Scientist: The target, a bacterial response regulatory domain-containing protein, offers a patch of nonpolar side chains bordered by charged ones. How does a binder cover that surface without paying too much to strip water from the charges?

The target sequence is MKEIHILLIEDNEGDVILTLEALKEGKVKNRVTVINNGWDAWLFLKKEGRYFSVETPDLILLDINLPKLNGKEVLNKIKHDDLLKKIPVVILTTSSAENDVLDAYNLHANCYITKPVSYRDFADVVHKVGGFWNSTVTLPKNQV

The starting 88-residue minibinder is EDHNPEEYPFNFKLTALSDNTYQAIINIDDPDEGIERDITITITVLPDGDYDIDIDTEGDPIPEEDLQRIIAIGILILFAYIRFYRRR

Structure prediction before any mutation:
């Protein structure tokens, strides 16, 4: 089975470490390329500049709150490219209460994962909703 | 030269069923190829920090390599979801 190439677009070093630990070898073979801003991520995906020989990723994990090129702009660019639009994009956001999730979905996101901000925030959310959550990730091909 | 691999359009739904049980539901729905298939991945976080992974799938056959690739992507997404969901 081919190793899964993941492009992680995230500027928060703590979140990068958490994500890399979650993806760590031992469950599924993978290789992660980390890019910390939207503009370099776009150049990487287009194989431009110093990225001329990079391998196209199988999965994109995208933080919507990025410096330089906004994550919504990156997502929009990806989904309007005939080759790149086929790559699954998972949006990472810091809060489900921010309806940036709905805005990003309207901008052709494939799926969303809500990041907890801290242990305290996580415990508060679990307590408020009685210990059950639902985060829905939907690819746009088949909307009901 | 690298070929663009064939891609199946699919939907992900991520659910925290409990404090220690998390599920990804993947719907493959390709009307151009007439393929419908569901994949359910359930990860249970065990008290010792290990994981139990259960995979159930049904629907139209697809090449085994493609199925394995979609499952691998789903597992990776679900582990990322669990890590962020449980972050302290």
């Amino acid at each position: 089975m081919k190793e899964i190439h993941i492009l992680l677009i995230e500027d928060n070093e703590g979140d990068v470490i958490l994500t890399l630990e979650a993806l760590k070898e031992g469950k599924v073979k993978n290789r992660v390329t980390v890019i910390n801003n939207g503009w370099d991520a776009w150049l990487f995906l287009k194989k431009e500049g110093r990225y001329f020989s990079v391998e196209t990723p199988d999965l994109i994990l995208l933080d919507i709150n990025l410096p330089k090129l906004n994550g919504k702009e990156v997502l929009n660019k990806i989904k309007h490219d005939d080759l790149l639009k086929k790559i699954p994009v998972v949006i990472l956001t810091t809060s489900s209460a921010e309806n940036d999730v709905l805005d990003a979905y309207n901008l052709h996101a494939n799926c969303y994962i809500t990041k907890p901000v801290s242990y305290r925030d996580f415990a508060d959310v679990v307590h408020k909703v009685g210990g059950f959550w639902n985060s829905t990730v939907t690819l746009p091909k088949n909307q009901v | 030269e690298d070929h663009n691999p064939e891609e199946y359009p699919f939907n992900f739904k991520l659910t925290a069923l409990s404090d220690n049980t998390y599920q990804a539901i993947i719907n493959i729905d390709d009307p151009d190829e007439g393929i419908e298939r569901d994949i359910t991945i359930t990860i249970t976080v065990l008290p010792d920090g290990d994981y139990d992974i259960d995979i159930d799938t049904e629907g139209d056959p697809i090449p085994e390599e493609d199925l394995q690739r979609i499952i691998a992507i789903g597992i990776l997404i679900l582990f990322a979801y669990i890590r962020f969901y449980r972050r302290r």

Colleague: We can compare variants, each against the current lead, the best design up to that point. All the structures and binding outcomes are computational estimates, and none has been measured.

Scientist: What does F84R, in the binder's helix, do?

Colleague: It ranks lower than the start. Phe84 lies against the target's Asp15, Thr19, Leu92, Lys115 and Pro116, whereas the arginine variant cannot be placed reliably. A charged group probably suits this partly nonpolar spot less well than a ring.

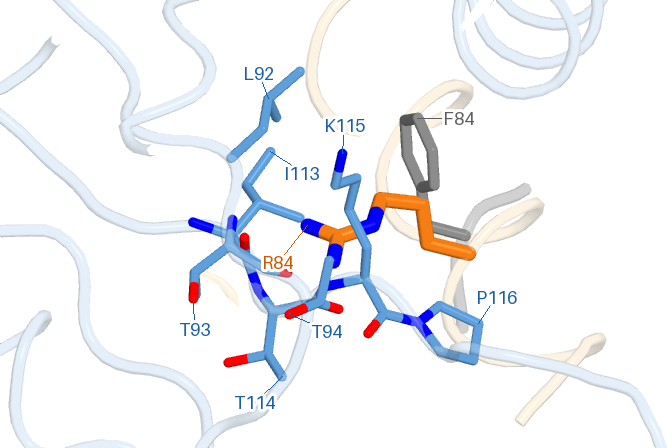
F84R overlaid on the earlier pose, with the old side chain gray, the new one orange, and target residues including Leu92, Lys115 and Pro116 blue. Throughout, dashed lines are the polar contacts of just the one model drawn; only those that persist from model to model count as bonds in the text.

Scientist: And L76F, in the same helix?

Colleague: This also ranks lower. Leu76 nestles among the target's Ile4, Leu23, Val28 and Asn30, and phenylalanine gives no dependable binding arrangement. Both are hydrophobic, so the likely trouble is fitting a larger, rigid ring.

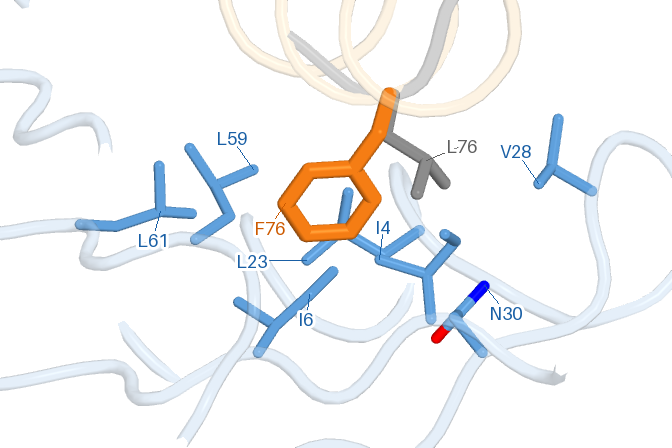
L76F overlaid on the earlier pose, near target Ile4, Leu23, Val28 and Asn30.

Scientist: What about E7N, in the binder's opening loop?

Colleague: It ranks higher and becomes the current lead. Glu7 touches the target's Lys86, while Asn7 has no consistent partner and the binder shifts. Those contacts don't explain the gain.

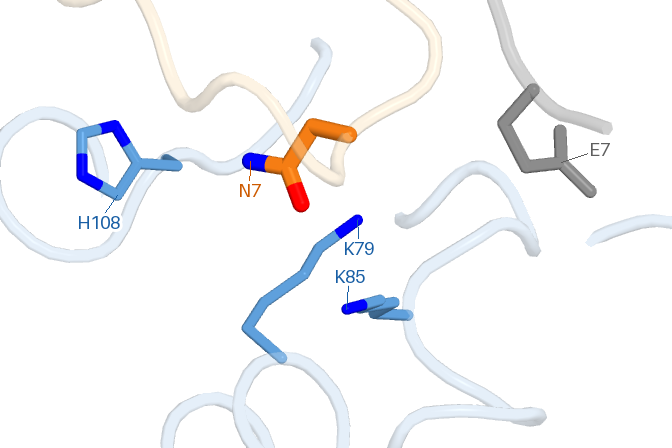
E7N with the old binder overlaid on the new pose, near target Lys79, Lys85 and His108.

Scientist: How does N7L+S18M fare?

Colleague: It ranks about level, so neither mutation is kept. Leu7 reaches the target's Lys86, while position 18, on the binder's first strand, makes no lasting contact as serine or methionine. The binder moves and its Tyr51 hydrogen-bonds to target Glu25, with no net benefit.

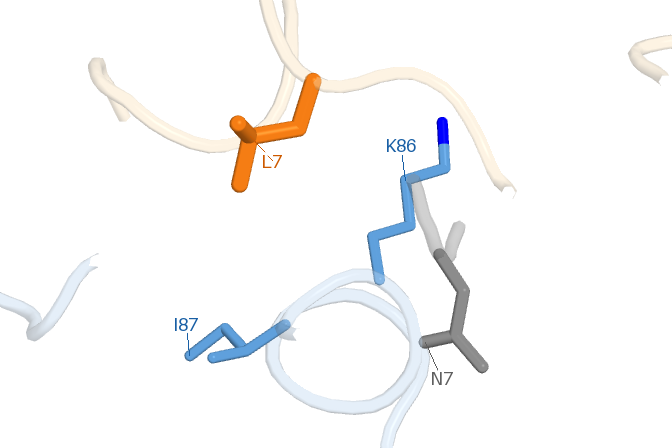
N7L with the old binder overlaid on the new pose, near target Lys86 and Ile87.

Scientist: What happens with A80I, in the helix?

Colleague: This is expected to be a much stronger binder, and the current lead now carries E7N+A80I. Ala80 only grazes the target's Ala22 and Ile113, but isoleucine settles against Leu23, Leu61 and Ile113. It probably fills hydrophobic space that a methyl group leaves empty, shielding more nonpolar surface from water. The binder also shifts, and its Tyr51 gains a hydrogen bond to target Glu25.

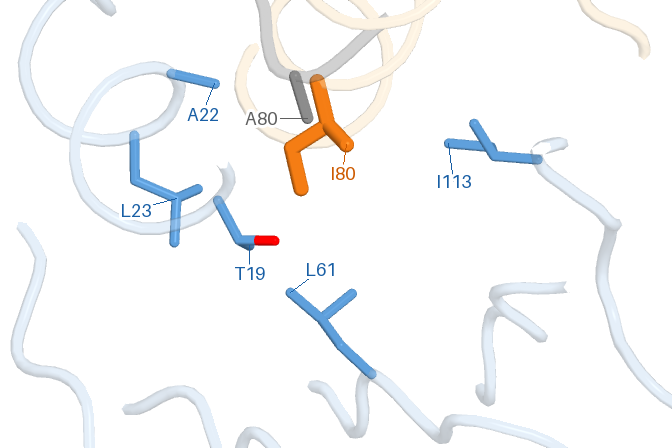
A80I among target Thr19, Ala22, Leu23, Leu61 and Ile113.

Scientist: And F84T?

Colleague: It ranks far lower. In the current lead, Phe84 spans the target's Leu18, Thr19, Ile113, Lys115 and Pro116, and threonine keeps only Pro116. Binder Tyr81 also loses target Ile113, although binder Arg83 gains packing against target Glu21. Together with the arginine result, this suggests that position 84 needs a broad nonpolar face.

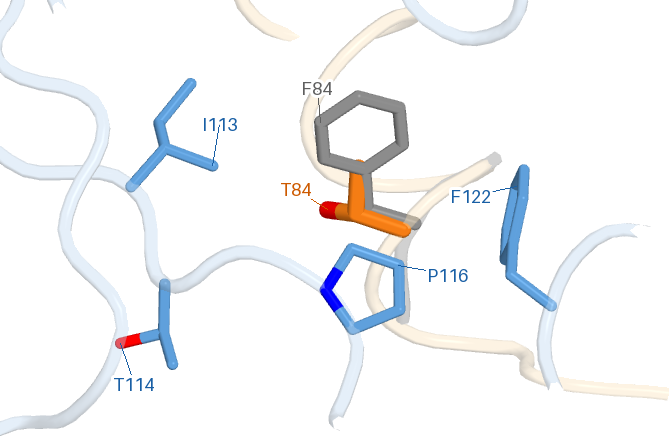
F84T with the old binder overlaid on the new pose, near target Ile113, Pro116 and Phe122.

Scientist: What does N7G do?

Colleague: The ranking hardly moves, and Asn7 stays. In the current lead it rests against the target's Lys86, which glycine only brushes, so that contact seems to be worth little.

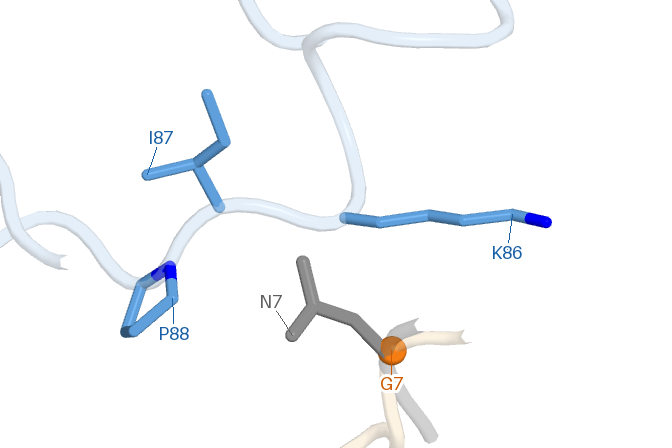
N7G beside target Lys86, Ile87 and Pro88.

Scientist: How about Y81I, in the helix?

Colleague: A much weaker binder is expected. Either side chain touches the target's Ile113, but with isoleucine the binder shifts, its Leu14 loses target Ile113, and its Phe84 loses target Thr19. The tyrosine ring may hold the binder at an angle that lets these other residues pack.

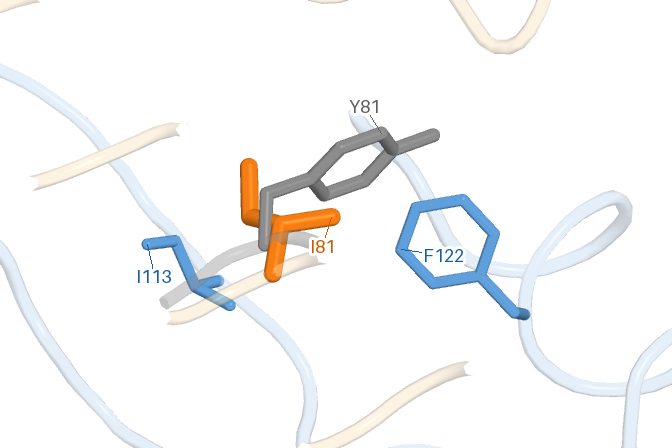
Y81I with the old binder overlaid on the new pose, near target Ile113 and Phe122.

Scientist: What of F12A+R83A, in the first strand and the helix?

Colleague: The pair ranks higher, and both join the current lead. Ala12 keeps phenylalanine's contact with target Cys111 and adds a backbone-to-backbone hydrogen bond with target Asn110, perhaps because a smaller side chain lets the strand approach. Ala83 still touches target Ala22 but gives up arginine's salt bridges to Glu21 and Glu25; such bridges often contribute little when exposed to water. Target Thr19 meanwhile passes from binder Phe84 to Ile80. Neither mutation can be credited alone.

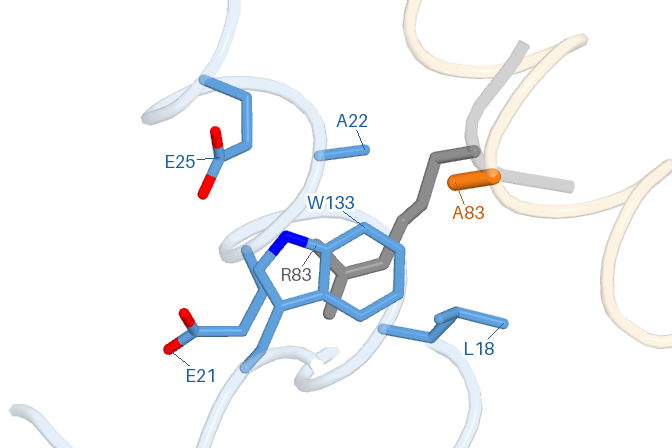
R83A near target Leu18, Glu21, Ala22 and Glu25.

Scientist: And F79H, in the helix?

Colleague: That ranks far lower. Phe79 lies over the target's Glu25 and Gly26, and the histidine variant has no trustworthy placement. The smaller, polar ring may cover this stretch of target helix poorly.

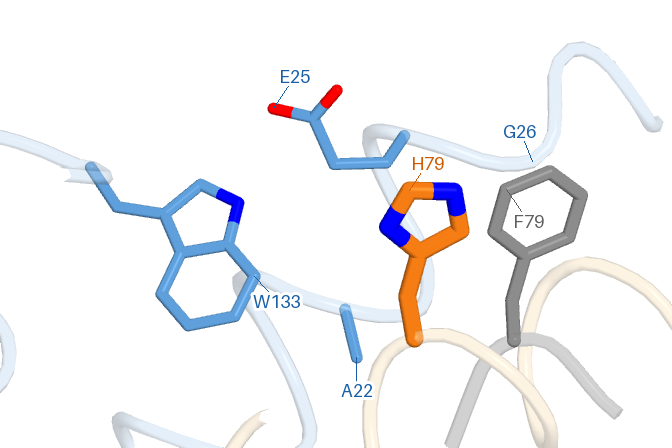
F79H overlaid on the earlier pose, near target Ala22, Glu25 and Gly26.

Scientist: What about F79R?

Colleague: It ranks about the same as the current lead, which keeps Phe79. Arginine trades the ring's contacts for a hydrogen bond to the backbone of target Ala22, and binder Ile53 meets target Lys27. A ring is evidently optional here; arginine's reach may offer compensation that histidine cannot.

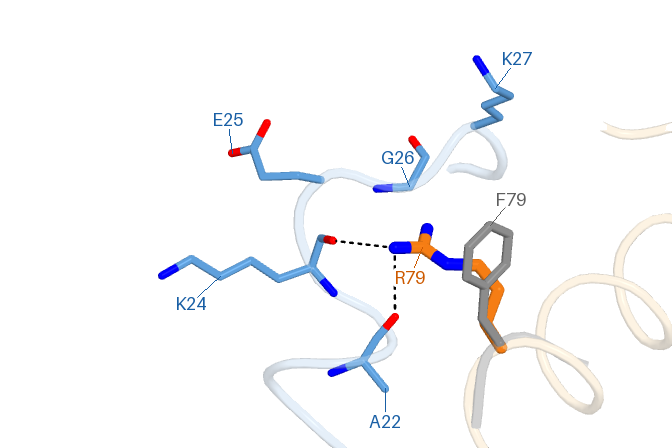
F79R beside target Ala22, Glu25, Gly26 and Lys27.

Scientist: How does N7S+L76E compare?

Colleague: It is expected to be a weaker binder. Ser7 loosens the contact with target Lys86. Glu76 keeps the target's Leu23, Val28 and Asn30, exchanges Ile4 for Ile6, and hydrogen-bonds to Asn30. Burying a carboxylate plausibly costs more than that bond repays. Position 7's tolerance of glycine points toward Glu76 as the cause, though this variant doesn't isolate it.

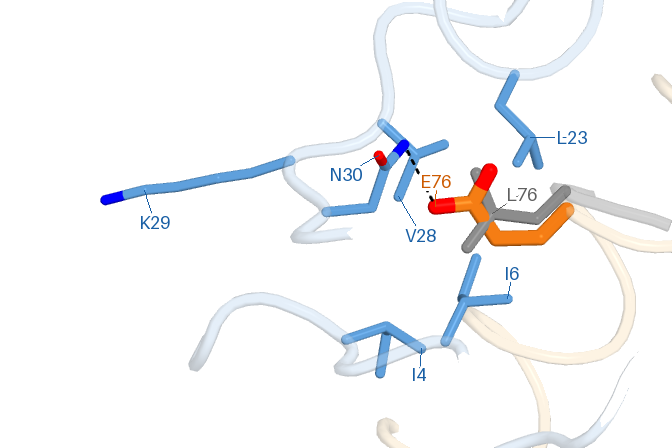
L76E among target Ile4, Ile6, Leu23, Val28 and Asn30.

Scientist: And R87E, near the helix's end?

Colleague: There is no real change in rank, so Arg87 stays. Both residues lean on the target's Leu18 and Pro116, and glutamate adds a salt bridge to Lys128. Competition from water may blunt that bridge's value.

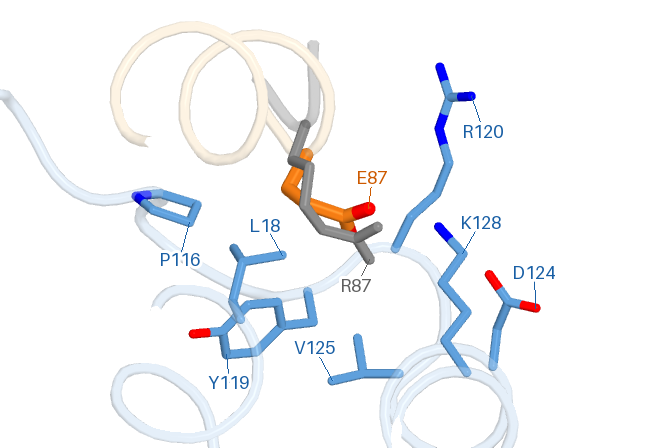
R87E near target Leu18, Pro116 and Lys128.

Scientist: What does D2S+I55V do?

Colleague: It ranks about level and is not carried forward. Binder position 2, in the opening loop, and position 55, on the fourth strand, lack a stable target contact both before and after.

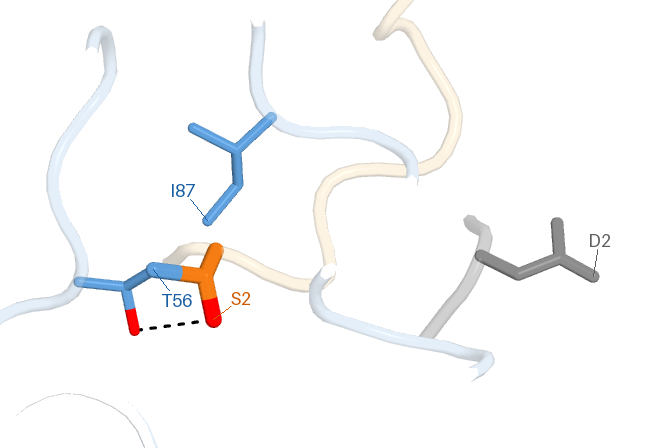
D2S with the old binder overlaid on the new pose, near target Thr56 and Ile87.

Scientist: And H3Y+E6D, both in that loop?

Colleague: The rank is essentially unchanged, and the current lead stands. Neither original residue holds onto the target, nor does Asp6, and Tyr3 merely skims target Lys86. Binder Ile53 picks up target Lys27 without evident benefit.

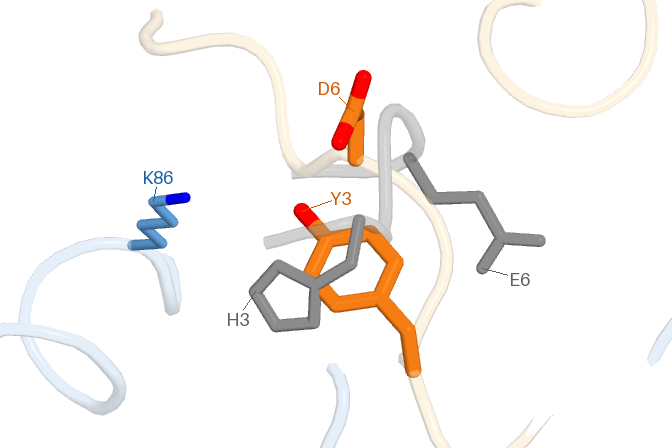
H3Y+E6D with the old binder overlaid on the new pose, near target Lys86.

Scientist: How does R87Y fare?

Colleague: It ranks alongside the current lead and isn't adopted. Tyrosine retains the target's Leu18 and Pro116 and adds Tyr119 and Val125. Binder Phe84 regains target Thr19, but binder Asp50 loses its salt bridge to target Lys27. The changes may cancel, or this end of the helix may matter little.

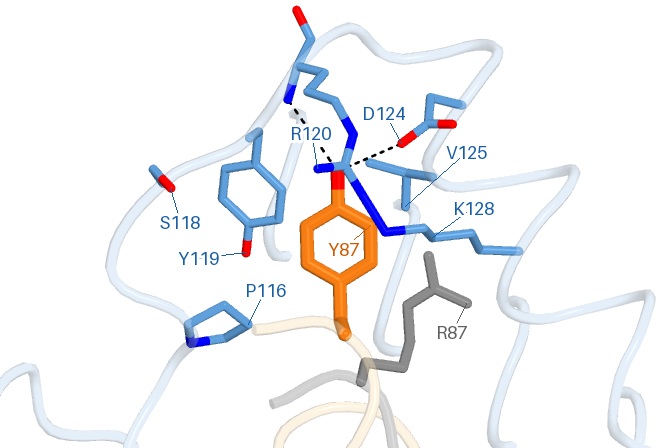
R87Y near target Pro116, Tyr119 and Val125.

Scientist: What about H3N?

Colleague: It ranks about the same, so His3 stays. Neither side chain engages the target consistently. Binder Arg69 loses its packing against target Asp58, apparently at little cost.

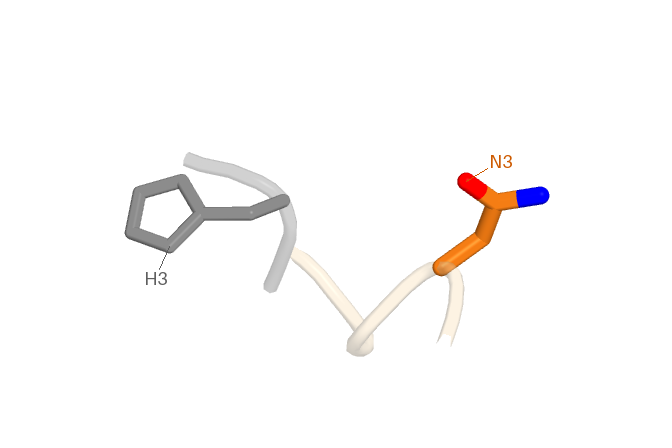
H3N with the old binder overlaid on the new pose and no target residue close enough to draw.

Scientist: Which design ranks highest overall?

Colleague: The one carrying E7N+F12A+A80I+R83A. It is expected to be a much stronger binder than the start, and its interface is predicted with confidence.

Its sequence is EDHNPENYPFNAKLTALSDNTYQAIINIDDPDEGIERDITITITVLPDGDYDIDIDTEGDPIPEEDLQRIIAIGILILFIYIAFYRRR

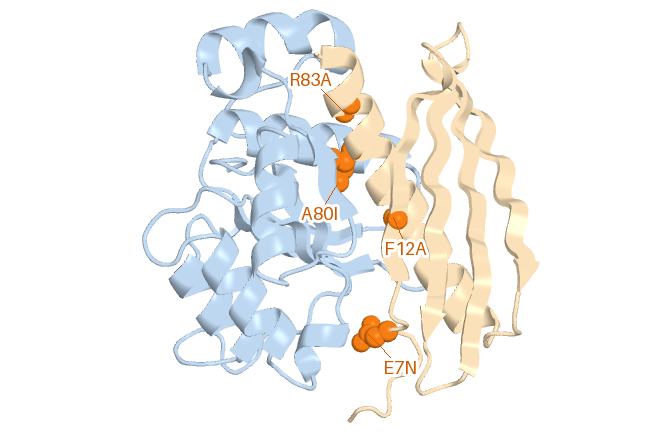
The whole final complex, with the target pale blue, the binder pale orange, and the side chains of E7N+F12A+A80I+R83A as orange spheres.

Scientist: So what does this target want from a binder?

Colleague: The predictions favor a helix with a closely fitted hydrophobic face. That means leucine at 76 against the target's Ile4, Leu23 and Val28, isoleucine at 80 reaching Leu23, Leu61 and Ile113, and aromatic rings at 81 and 84 around Ile113 and Pro116. Binder Ile73 and Ile77 extend that face over target Leu59, though no variant tests them. Position 79 accepts phenylalanine or arginine. Alanines at 12 and 83 are favored as a pair, with the binder's strand hydrogen-bonding to the backbone of target Asn110.

They disfavor phenylalanine and probably glutamate at 76, histidine at 79, alanine at 80, isoleucine at 81, and arginine or threonine at 84. Asparagine is preferred to glutamate at 7, but further changes in that loop, or extra contacts from position 87, bring no clear predicted gain.